A nanobody against a phage envelope protein

The surface covered by the binder lay across several helices of a phage envelope protein from bacteria, together with the neighbouring strands and loops. It mixed aromatic and aliphatic side chains with polar and charged ones. The binder was a nanobody (VHH), and at each step a script changed one or two residues of the running best. Every structure and every effect on binding described here was predicted by computation, and none was measured.

The target sequence, possibly one domain of the protein: MFTLQQIDELHARLGKAKTLALYVRSLHAIGVEHYESYVADGHSEYFGKDGYTIVSPPVHNPLVIADVSQPESFLQHLRRHELGETGYMDMSRGLAESGIEKWSVDAVGMTMTFYDMAGNAMLVNEIS

The starting nanobody: QVQLVETGGGLVQPGGSLRLSCAASGFTFSDYTMGWARQVPGKGLEWVSYIYPTGRTFYQDSVKGRFTISRDNAKSTVYLQMNSLKPEDTAVYYCATDDYPYGGFGTDDSWGQGTQVTVSS

Predicted complex (target, then binder):
Amino acid sequence: MFTLQQIDELHARLGKAKTLALYVRSLHAIGVEHYESYVADGHSEYFGKDGYTIVSPPVHNPLVIADVSQPESFLQHLRRHELGETGYMDMSRGLAESGIEKWSVDAVGMTMTFYDMAGNAMLVNEIS
Amino acid sequence: QVQLVETGGGLVQPGGSLRLSCAASGFTFSDYTMGWARQVPGKGLEWVSYIYPTGRTFYQDSVKGRFTISRDNAKSTVYLQMNSLKPEDTAVYYCATDDYPYGGFGTDDSWGQGTQVTVSS
Repeated sequence: MFTLQQIDELHARLGKAKTLALYVRSLHAIGVEHYESYVADGHSEYFGKDGYTIVSPPVHNPLVIADVSQPESFLQHLRRHELGETGYMDMSRGLAESGIEKWSVDAVGMTMTFYDMAGNAMLVNEIS
Repeated sequence: QVQLVETGGGLVQPGGSLRLSCAASGFTFSDYTMGWARQVPGKGLEWVSYIYPTGRTFYQDSVKGRFTISRDNAKSTVYLQMNSLKPEDTAVYYCATDDYPYGGFGTDDSWGQGTQVTVSS
């Protein structure tokens, strides 16, 4: 079964935009089927076969997630980050203010989905 | 403009200690994961240790128990205390930021100029 140490080592090498697909494939190779990363504190939950689950500690101080989502604001903050105009924490604050709770990565299907607090899929991207 | 300046490298005997420092400027230091990577001669870059904004740390297995990373947010400085040094620790050590790009959207890391650590009898 995979461990947080293994995931942290993969993330340190591959947890960048330009290597995301390889990172997700490498997670799948060690048994991760999907994971969820939470905007409020940056922690992630990793899911494997037979209900195996591990949870990372928080990576930043808590953010308040808005109860009502704002799709246009969400997409604007995400695009600014994609263009390199903002760092991770600025993006995370923008997503929180826009009502995004988490994103889910399906390591089998190679997709990423952003969710609001009500469970609505706000954006689905293929990871390539 | 992001600047990362490493100091504290040098020549030391096996079993010795060194403390590396990295002074950072040009960004909101307390928001960023900070870390140390090293370039061993003839090998690729490898992460050695990093420290999250929360203070949570990570160490590669080969340095666990010997190296300690820490940060002083008031001074915008990250440190690496290296104890029980071995010849295989010989490398150029780089201070770096780590942007968390889940979603495929992060920026490249920023790196310092590096400081040489040589462990030799």

Residues are numbered sequentially along each chain, without an antibody numbering scheme.

1. The first change was G to A at position 103, in CDR3. The starting design could not be placed reliably on the target, so the glycine had no assignable contacts. The change was expected to leave affinity about where it was. The added methyl group produced no settled complex either, and the starting design remained the running best.

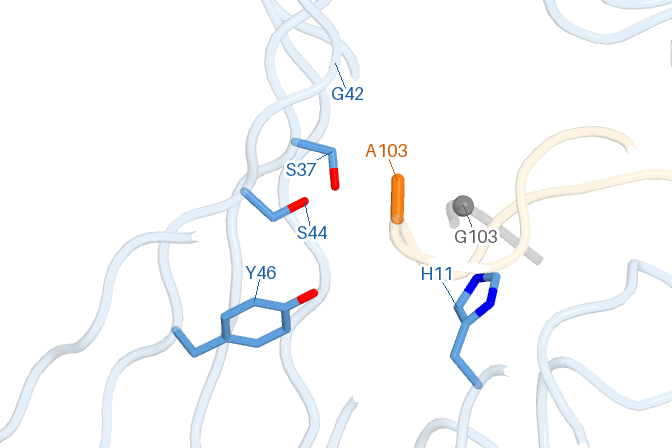
G to A at position 103 near target H11, S37, S44 and Y46, with the old binder laid onto the new pose, the old residue gray, the new one orange and the target's residues blue. Throughout, dashed lines are the polar contacts of just the one model drawn; some don't hold up in repeat predictions, and the text doesn't count them.

2. Two CDR2 changes came together, T to D at position 54 and F to S at position 58, again with no known contacts for the old residues. Carrying both, the nanobody was predicted to be a weaker binder than the running best. Its placement stayed uncertain, so contacts could not explain the decline, and the pair was dropped.

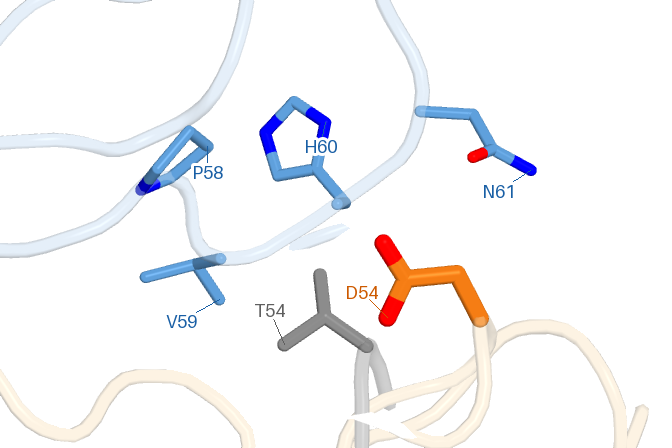
T to D at position 54, with target P58, V59, H60 and N61.

3. R to N at position 56, in CDR2, was combined with D to N at position 98, in CDR3. Neither charged residue had a defined partner. In silico, the pair raised affinity, and it entered the running best. A credible complex now emerged, in which binder N56 hydrogen-bonded to the backbone of target P58, while binder N98 made no lasting contact. A short, neutral amide may have suited the exposed backbone of that target loop, but removing the charge at 98 could also have mattered, and neither change was tested alone.

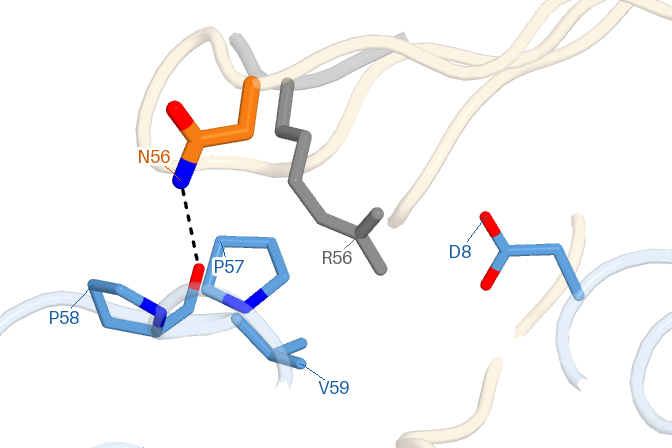
R to N at position 56, with target D8, P57, P58 and V59.

4. This step joined F to R at position 58 with G to Q at position 106. Binder F58 had rested against target Q5 and D8, and G106, in CDR3, had formed backbone-to-backbone hydrogen bonds with target G15 and A17. The changes were expected to lower affinity sharply and were discarded. No reliable complex remained. A side chain at 106 may have hindered the close approach of the two backbones, although the lost aromatic ring at 58 could have shared the blame.

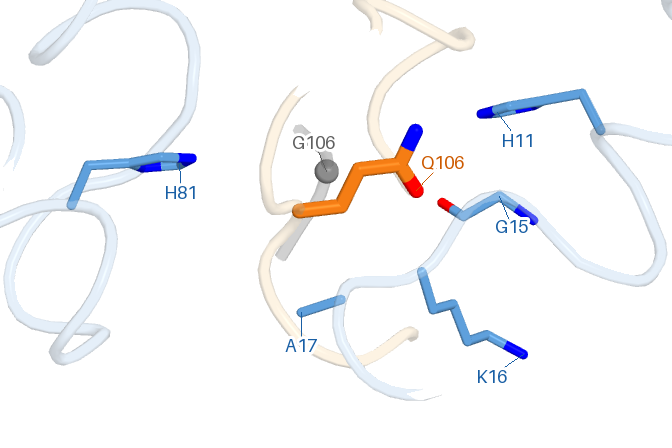
G to Q at position 106, with target H11, G15, K16, A17 and H81.

5. In CDR2, Y to L at position 50 accompanied T to P at position 54. Binder Y50 had hydrogen-bonded to the backbone of target D8, while T54 had bonded to the backbone of target P58 and lain against P58, V59 and H60. With these changes, predicted binding was about the same as for the running best, which was retained. Binder L50 touched target A12, and P54 stayed against target V59 and H60. Binder Y52 gained contact with target H11, while other contacts, including that of binder F58 with target Q5, disappeared. Nonpolar packing may have made up for the missing hydroxyl groups.

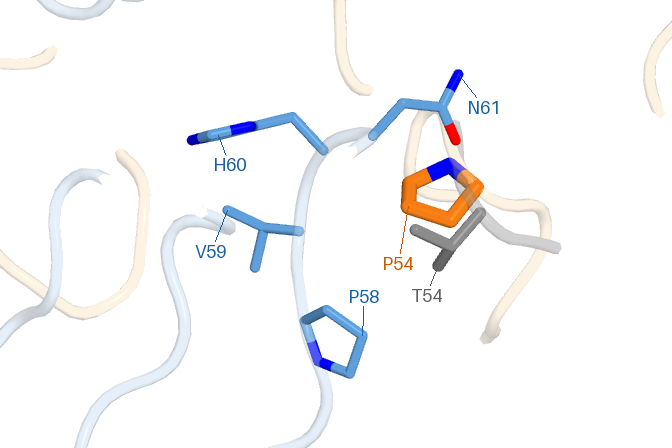
T to P at position 54, beside target P58, V59, H60 and N61.

6. Y to K at position 52 was paired with Y to W at position 59, both in CDR2. Binder Y52 had leaned on target V59, and the backbone of binder Y59 had hydrogen-bonded to target Q5. In silico, affinity fell steeply, and the pair was set aside. The nanobody no longer had a well-defined position. Lysine was plausibly a poor substitute for a ring beside a valine, but the larger tryptophan could not be excluded as a cause.

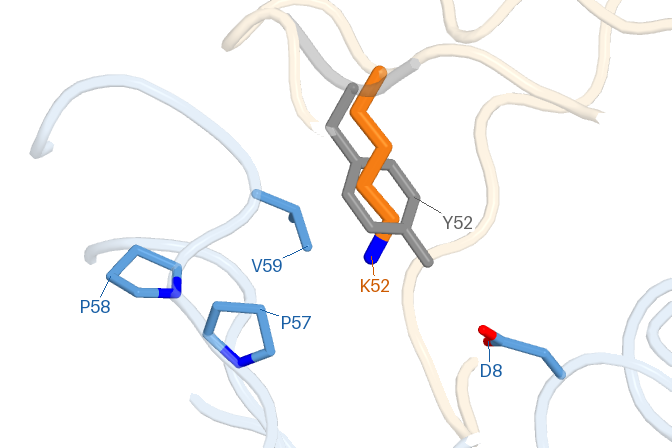
Y to K at position 52, with target D8, P57, P58 and V59.

7. G to D at position 104 altered a CDR3 residue whose backbone had hydrogen-bonded to that of target A17. This change was expected to lower affinity greatly, and glycine was kept. The modelled complex became unreliable. Aspartate restricts the backbone more than glycine does and is costly to bury, and either property might have unseated this part of the loop.

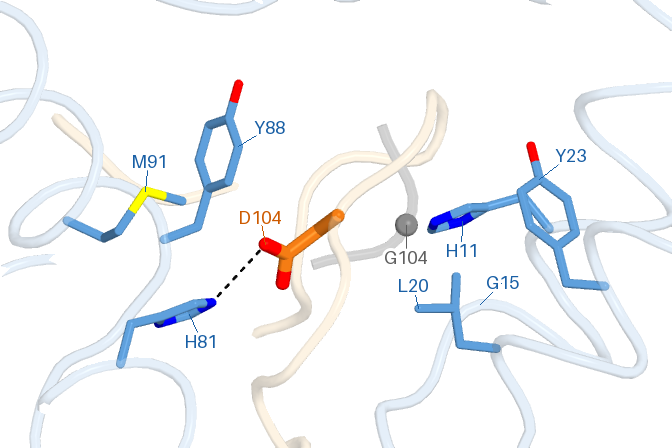
G to D at position 104, among target H11, L20, Y23, H81, Y88 and M91.

8. Within CDR3, Y to W at position 100 came with P to V at position 101. Binder Y100 had lain against target H11 and A12 and bonded to the A12 backbone. Binder P101 had touched target Y88 and made a backbone hydrogen bond to target H11. Carrying both changes, the nanobody was predicted to bind much like the running best, which stayed in place. W100 and V101 preserved the packing without those hydrogen bonds, and binder D99 gained contact with target G87. A larger ring apparently offered little in this pairing.

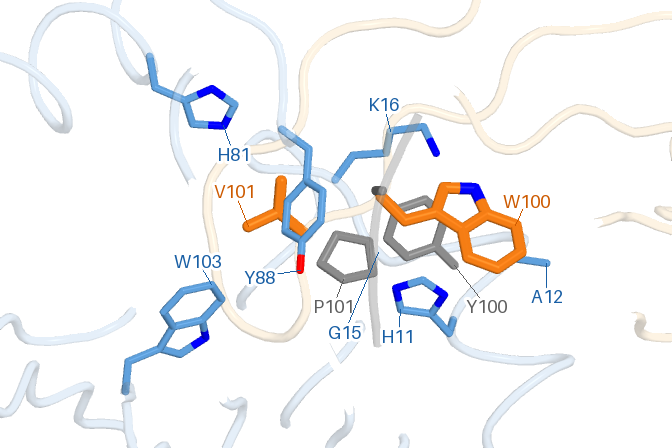
Y to W at position 100 and P to V at position 101, with target H11, A12, G15, K16 and Y88.

9. Y to S at position 100 was made alone, replacing the tyrosine that sat against target H11 and A12. In silico, it raised affinity by a large margin and was carried forward. Binder S100 fitted against target A12 and G15, hydrogen-bonded to target K16 and the A12 backbone, and used its own backbone to bond to target H11. Binder Y50 and Y52 also gained hydrogen bonds to H11, though a few contacts elsewhere were lost, including the bond from binder D99 to the backbone of target Y88. A small polar residue probably let the binder settle against this helix in a way that neither tyrosine nor tryptophan allowed.

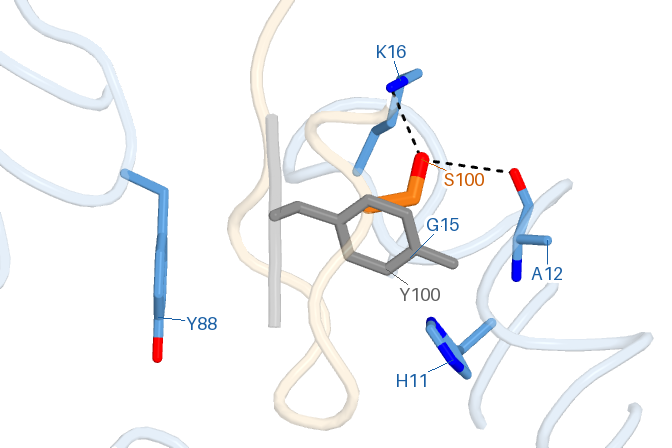
Y to S at position 100, with target H11, A12, G15, K16 and Y88.

10. P to R at position 101 was combined with G to A at position 106. The proline had touched target Y88, and the glycine had paired with the backbone of target G15 and A17. The changes were expected to lower affinity and were not kept. Both new residues maintained those contacts, and CDR2 gained some with target Q5 and P57. However, binder D99 and T107 lost backbone hydrogen bonds to target K16, as did binder S100 to target H11. This suggested a shift in CDR3 that either change could have caused.

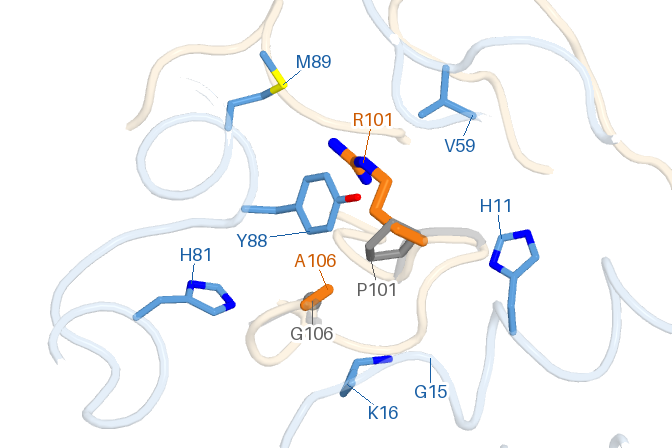
P to R at position 101 and G to A at position 106, with target H11, G15, K16, H81 and Y88.

11. Y to P at position 102 was tried with G to N at position 106, the backbone partner of target G15 and A17. Binder Y102 had nestled among target I7, D8, H11, Y46, S56, P57 and V59, hydrogen-bonding to D8 and, through its backbone, to target Y23 and Y46. Carrying the pair, the nanobody was predicted to be a far weaker binder than the running best, and it was rejected. No dependable placement was found. Proline lacks both the aromatic ring and a backbone hydrogen-bond donor, a plausible cost that could not be separated from that of the asparagine.

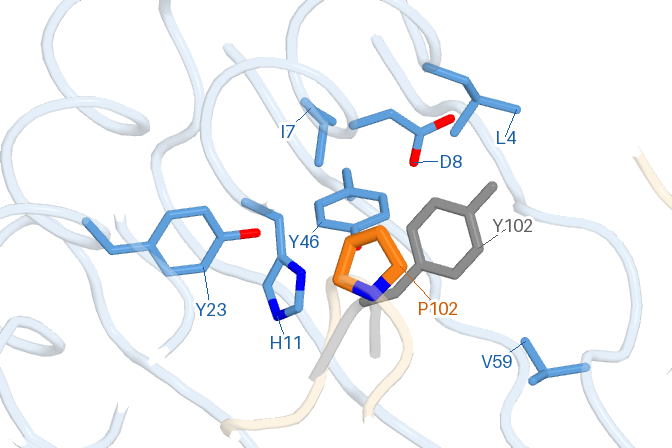
Y to P at position 102, among target L4, I7, D8, H11, Y23, Y46 and V59.

12. T to L at position 33 changed a CDR1 residue that had no persistent contact with the target. In silico, it lowered affinity severely, so threonine stayed. The complex lost its defined arrangement, which direct contacts did not explain. The larger leucine might have disturbed the binder's own neighbouring loops.

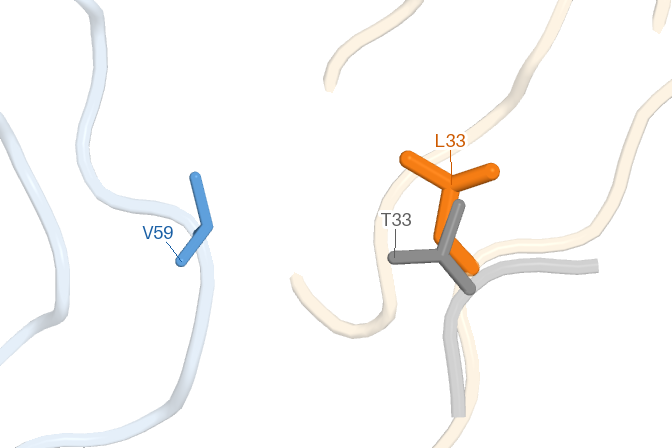
T to L at position 33, with target V59.

13. S to Y at position 100 was combined with G to N at position 106. The serine had hydrogen-bonded to target H11, A12 and K16, and the glycine to target G15 and A17. These changes were expected to lower affinity greatly and were dropped. No new contacts could be assigned with confidence. Restoring tyrosine presumably gave up the gain of step 9, but earlier designs had formed a defined complex with it, so the asparagine probably contributed too.

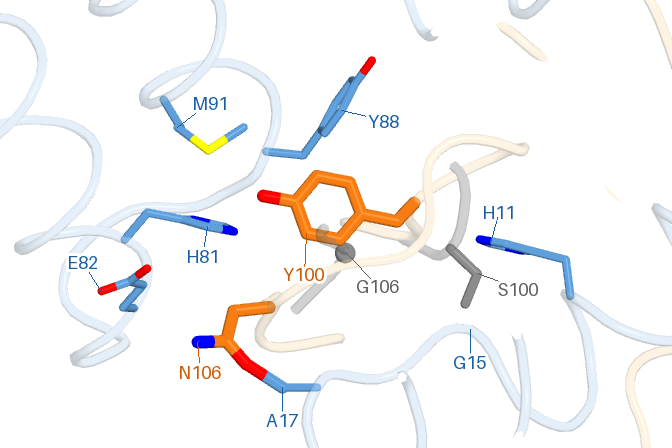
S to Y at position 100 and G to N at position 106, with target H11, G15, A17, H81 and Y88.

14. G to N at position 106 was then made alone, at the residue paired with the backbone of target G15 and A17. Carrying it, the nanobody was predicted to bind far more weakly than the running best, which was unchanged. Again no trustworthy complex formed, so this change by itself could have accounted for steps 11 and 13. Glycine's small size or backbone freedom seemed important here, consistent with the results for the glutamine and alanine variants.

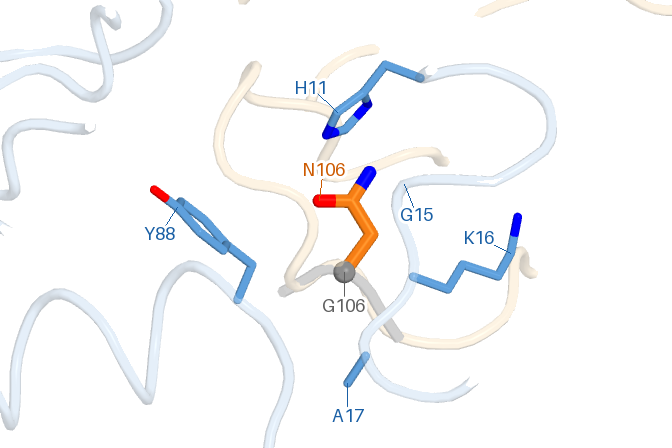
G to N at position 106, with target H11, G15, K16, A17 and Y88.

15. Y to M at position 50 came with P to G at position 101. Binder Y50 had lain against target H11 and A12 and hydrogen-bonded to H11 and the backbone of target D8, while binder P101 had touched target Y88. In silico, the pair raised affinity, and this design became the running best. Binder M50 rested on target A12, and the G101 backbone bonded to target H11. In CDR2, T54, N56 and Y59 gained contacts with target P58, P57 and Q5 respectively, while binder D99 and S100 lost some hydrogen bonds. More flexible residues may have eased the joint fit of the two loops, but neither change could be credited alone.

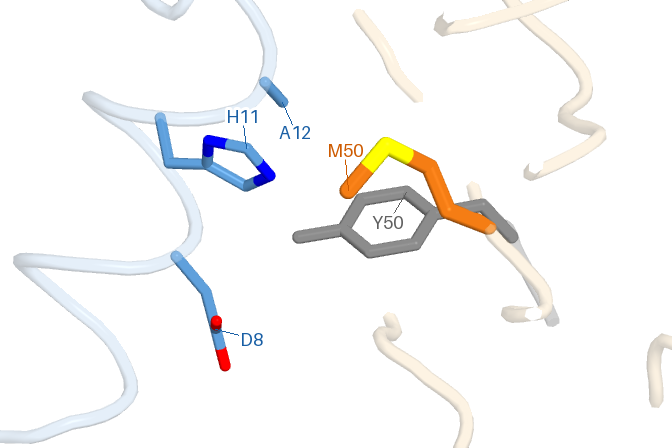
Y to M at position 50, with target D8, H11 and A12.

16. Y to P at position 102 and G to N at position 106 were applied to the new running best. Binder Y102 had the partners seen in step 11 plus target S44, and G106 still paired with target G15 and A17. The changes were expected to lower affinity sharply and were not adopted. This time a complex was defined: binder P102 touched target G42, V59, Y88 and W103, while N106 kept the backbone bonds and touched target K16. Binder residues 103 to 105 gained backbone bonds to target H11 or G15, but binder Y52 and N98 lost their bonds to target H11 and A12. Asparagine could therefore be accommodated, though apparently in a rearranged loop that compensated poorly for the missing tyrosine.

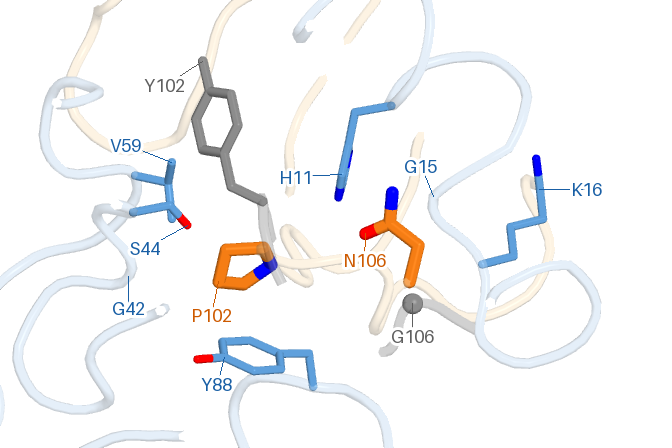
Y to P at position 102 and G to N at position 106, with target H11, G15, K16, G42, V59 and Y88.

The best design overall came from step 15. It carried Y to M at position 50, R to N at 56, D to N at 98, Y to S at 100 and P to G at 101. It had a confidently modelled interface and was predicted to bind far better than the starting nanobody.

Its sequence: QVQLVETGGGLVQPGGSLRLSCAASGFTFSDYTMGWARQVPGKGLEWVSMIYPTGNTFYQDSVKGRFTISRDNAKSTVYLQMNSLKPEDTAVYYCATNDSGYGGFGTDDSWGQGTQVTVSS

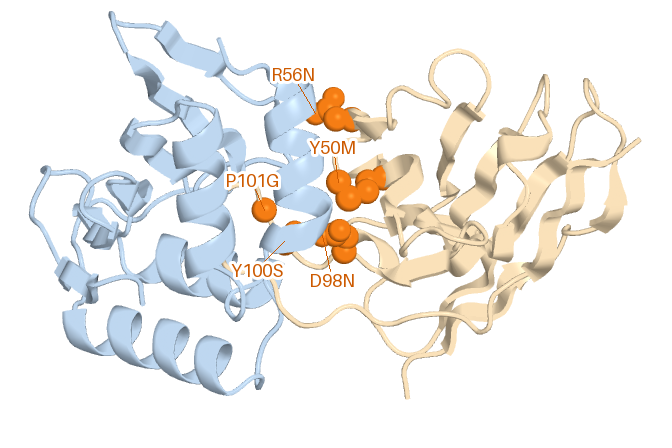
The whole final complex, with the target pale blue, the binder pale orange and the side chains that differ from the start as orange spheres.

The predictions favored an interface carried by CDR3, with two aromatic residues set among glycines. Binder Y102 lay between the target helix bearing D8 and H11 and the surface around target Y46 and V59. Binder F105, which was never varied, occupied a hydrophobic pocket that included target L20, L78, Y88, M91, W103 and F114. Glycine was favored at binder positions 104 and 106, where the backbone paired with the target's around G15 and A17, and a small polar serine was favored over tyrosine at 100. Salt bridges from binder D31, D108 and D109 to target R93, K18 and K16 respectively were also modelled, but went untested.

In CDR2, the predictions favored keeping Y52 beside target H11 and V59, while position 54 tolerated threonine or proline. They also favored a neutral amide at 56 together with one at 98, and methionine at 50 together with glycine at 101, although all of this evidence came from paired changes. The clearest things to avoid were aspartate at 104, asparagine at 106 and leucine at 33, each of which sharply lowered predicted affinity on its own. Designs that replaced binder F58 or Y102, or put another side chain at 106, also fared worse, though always in the company of a second change.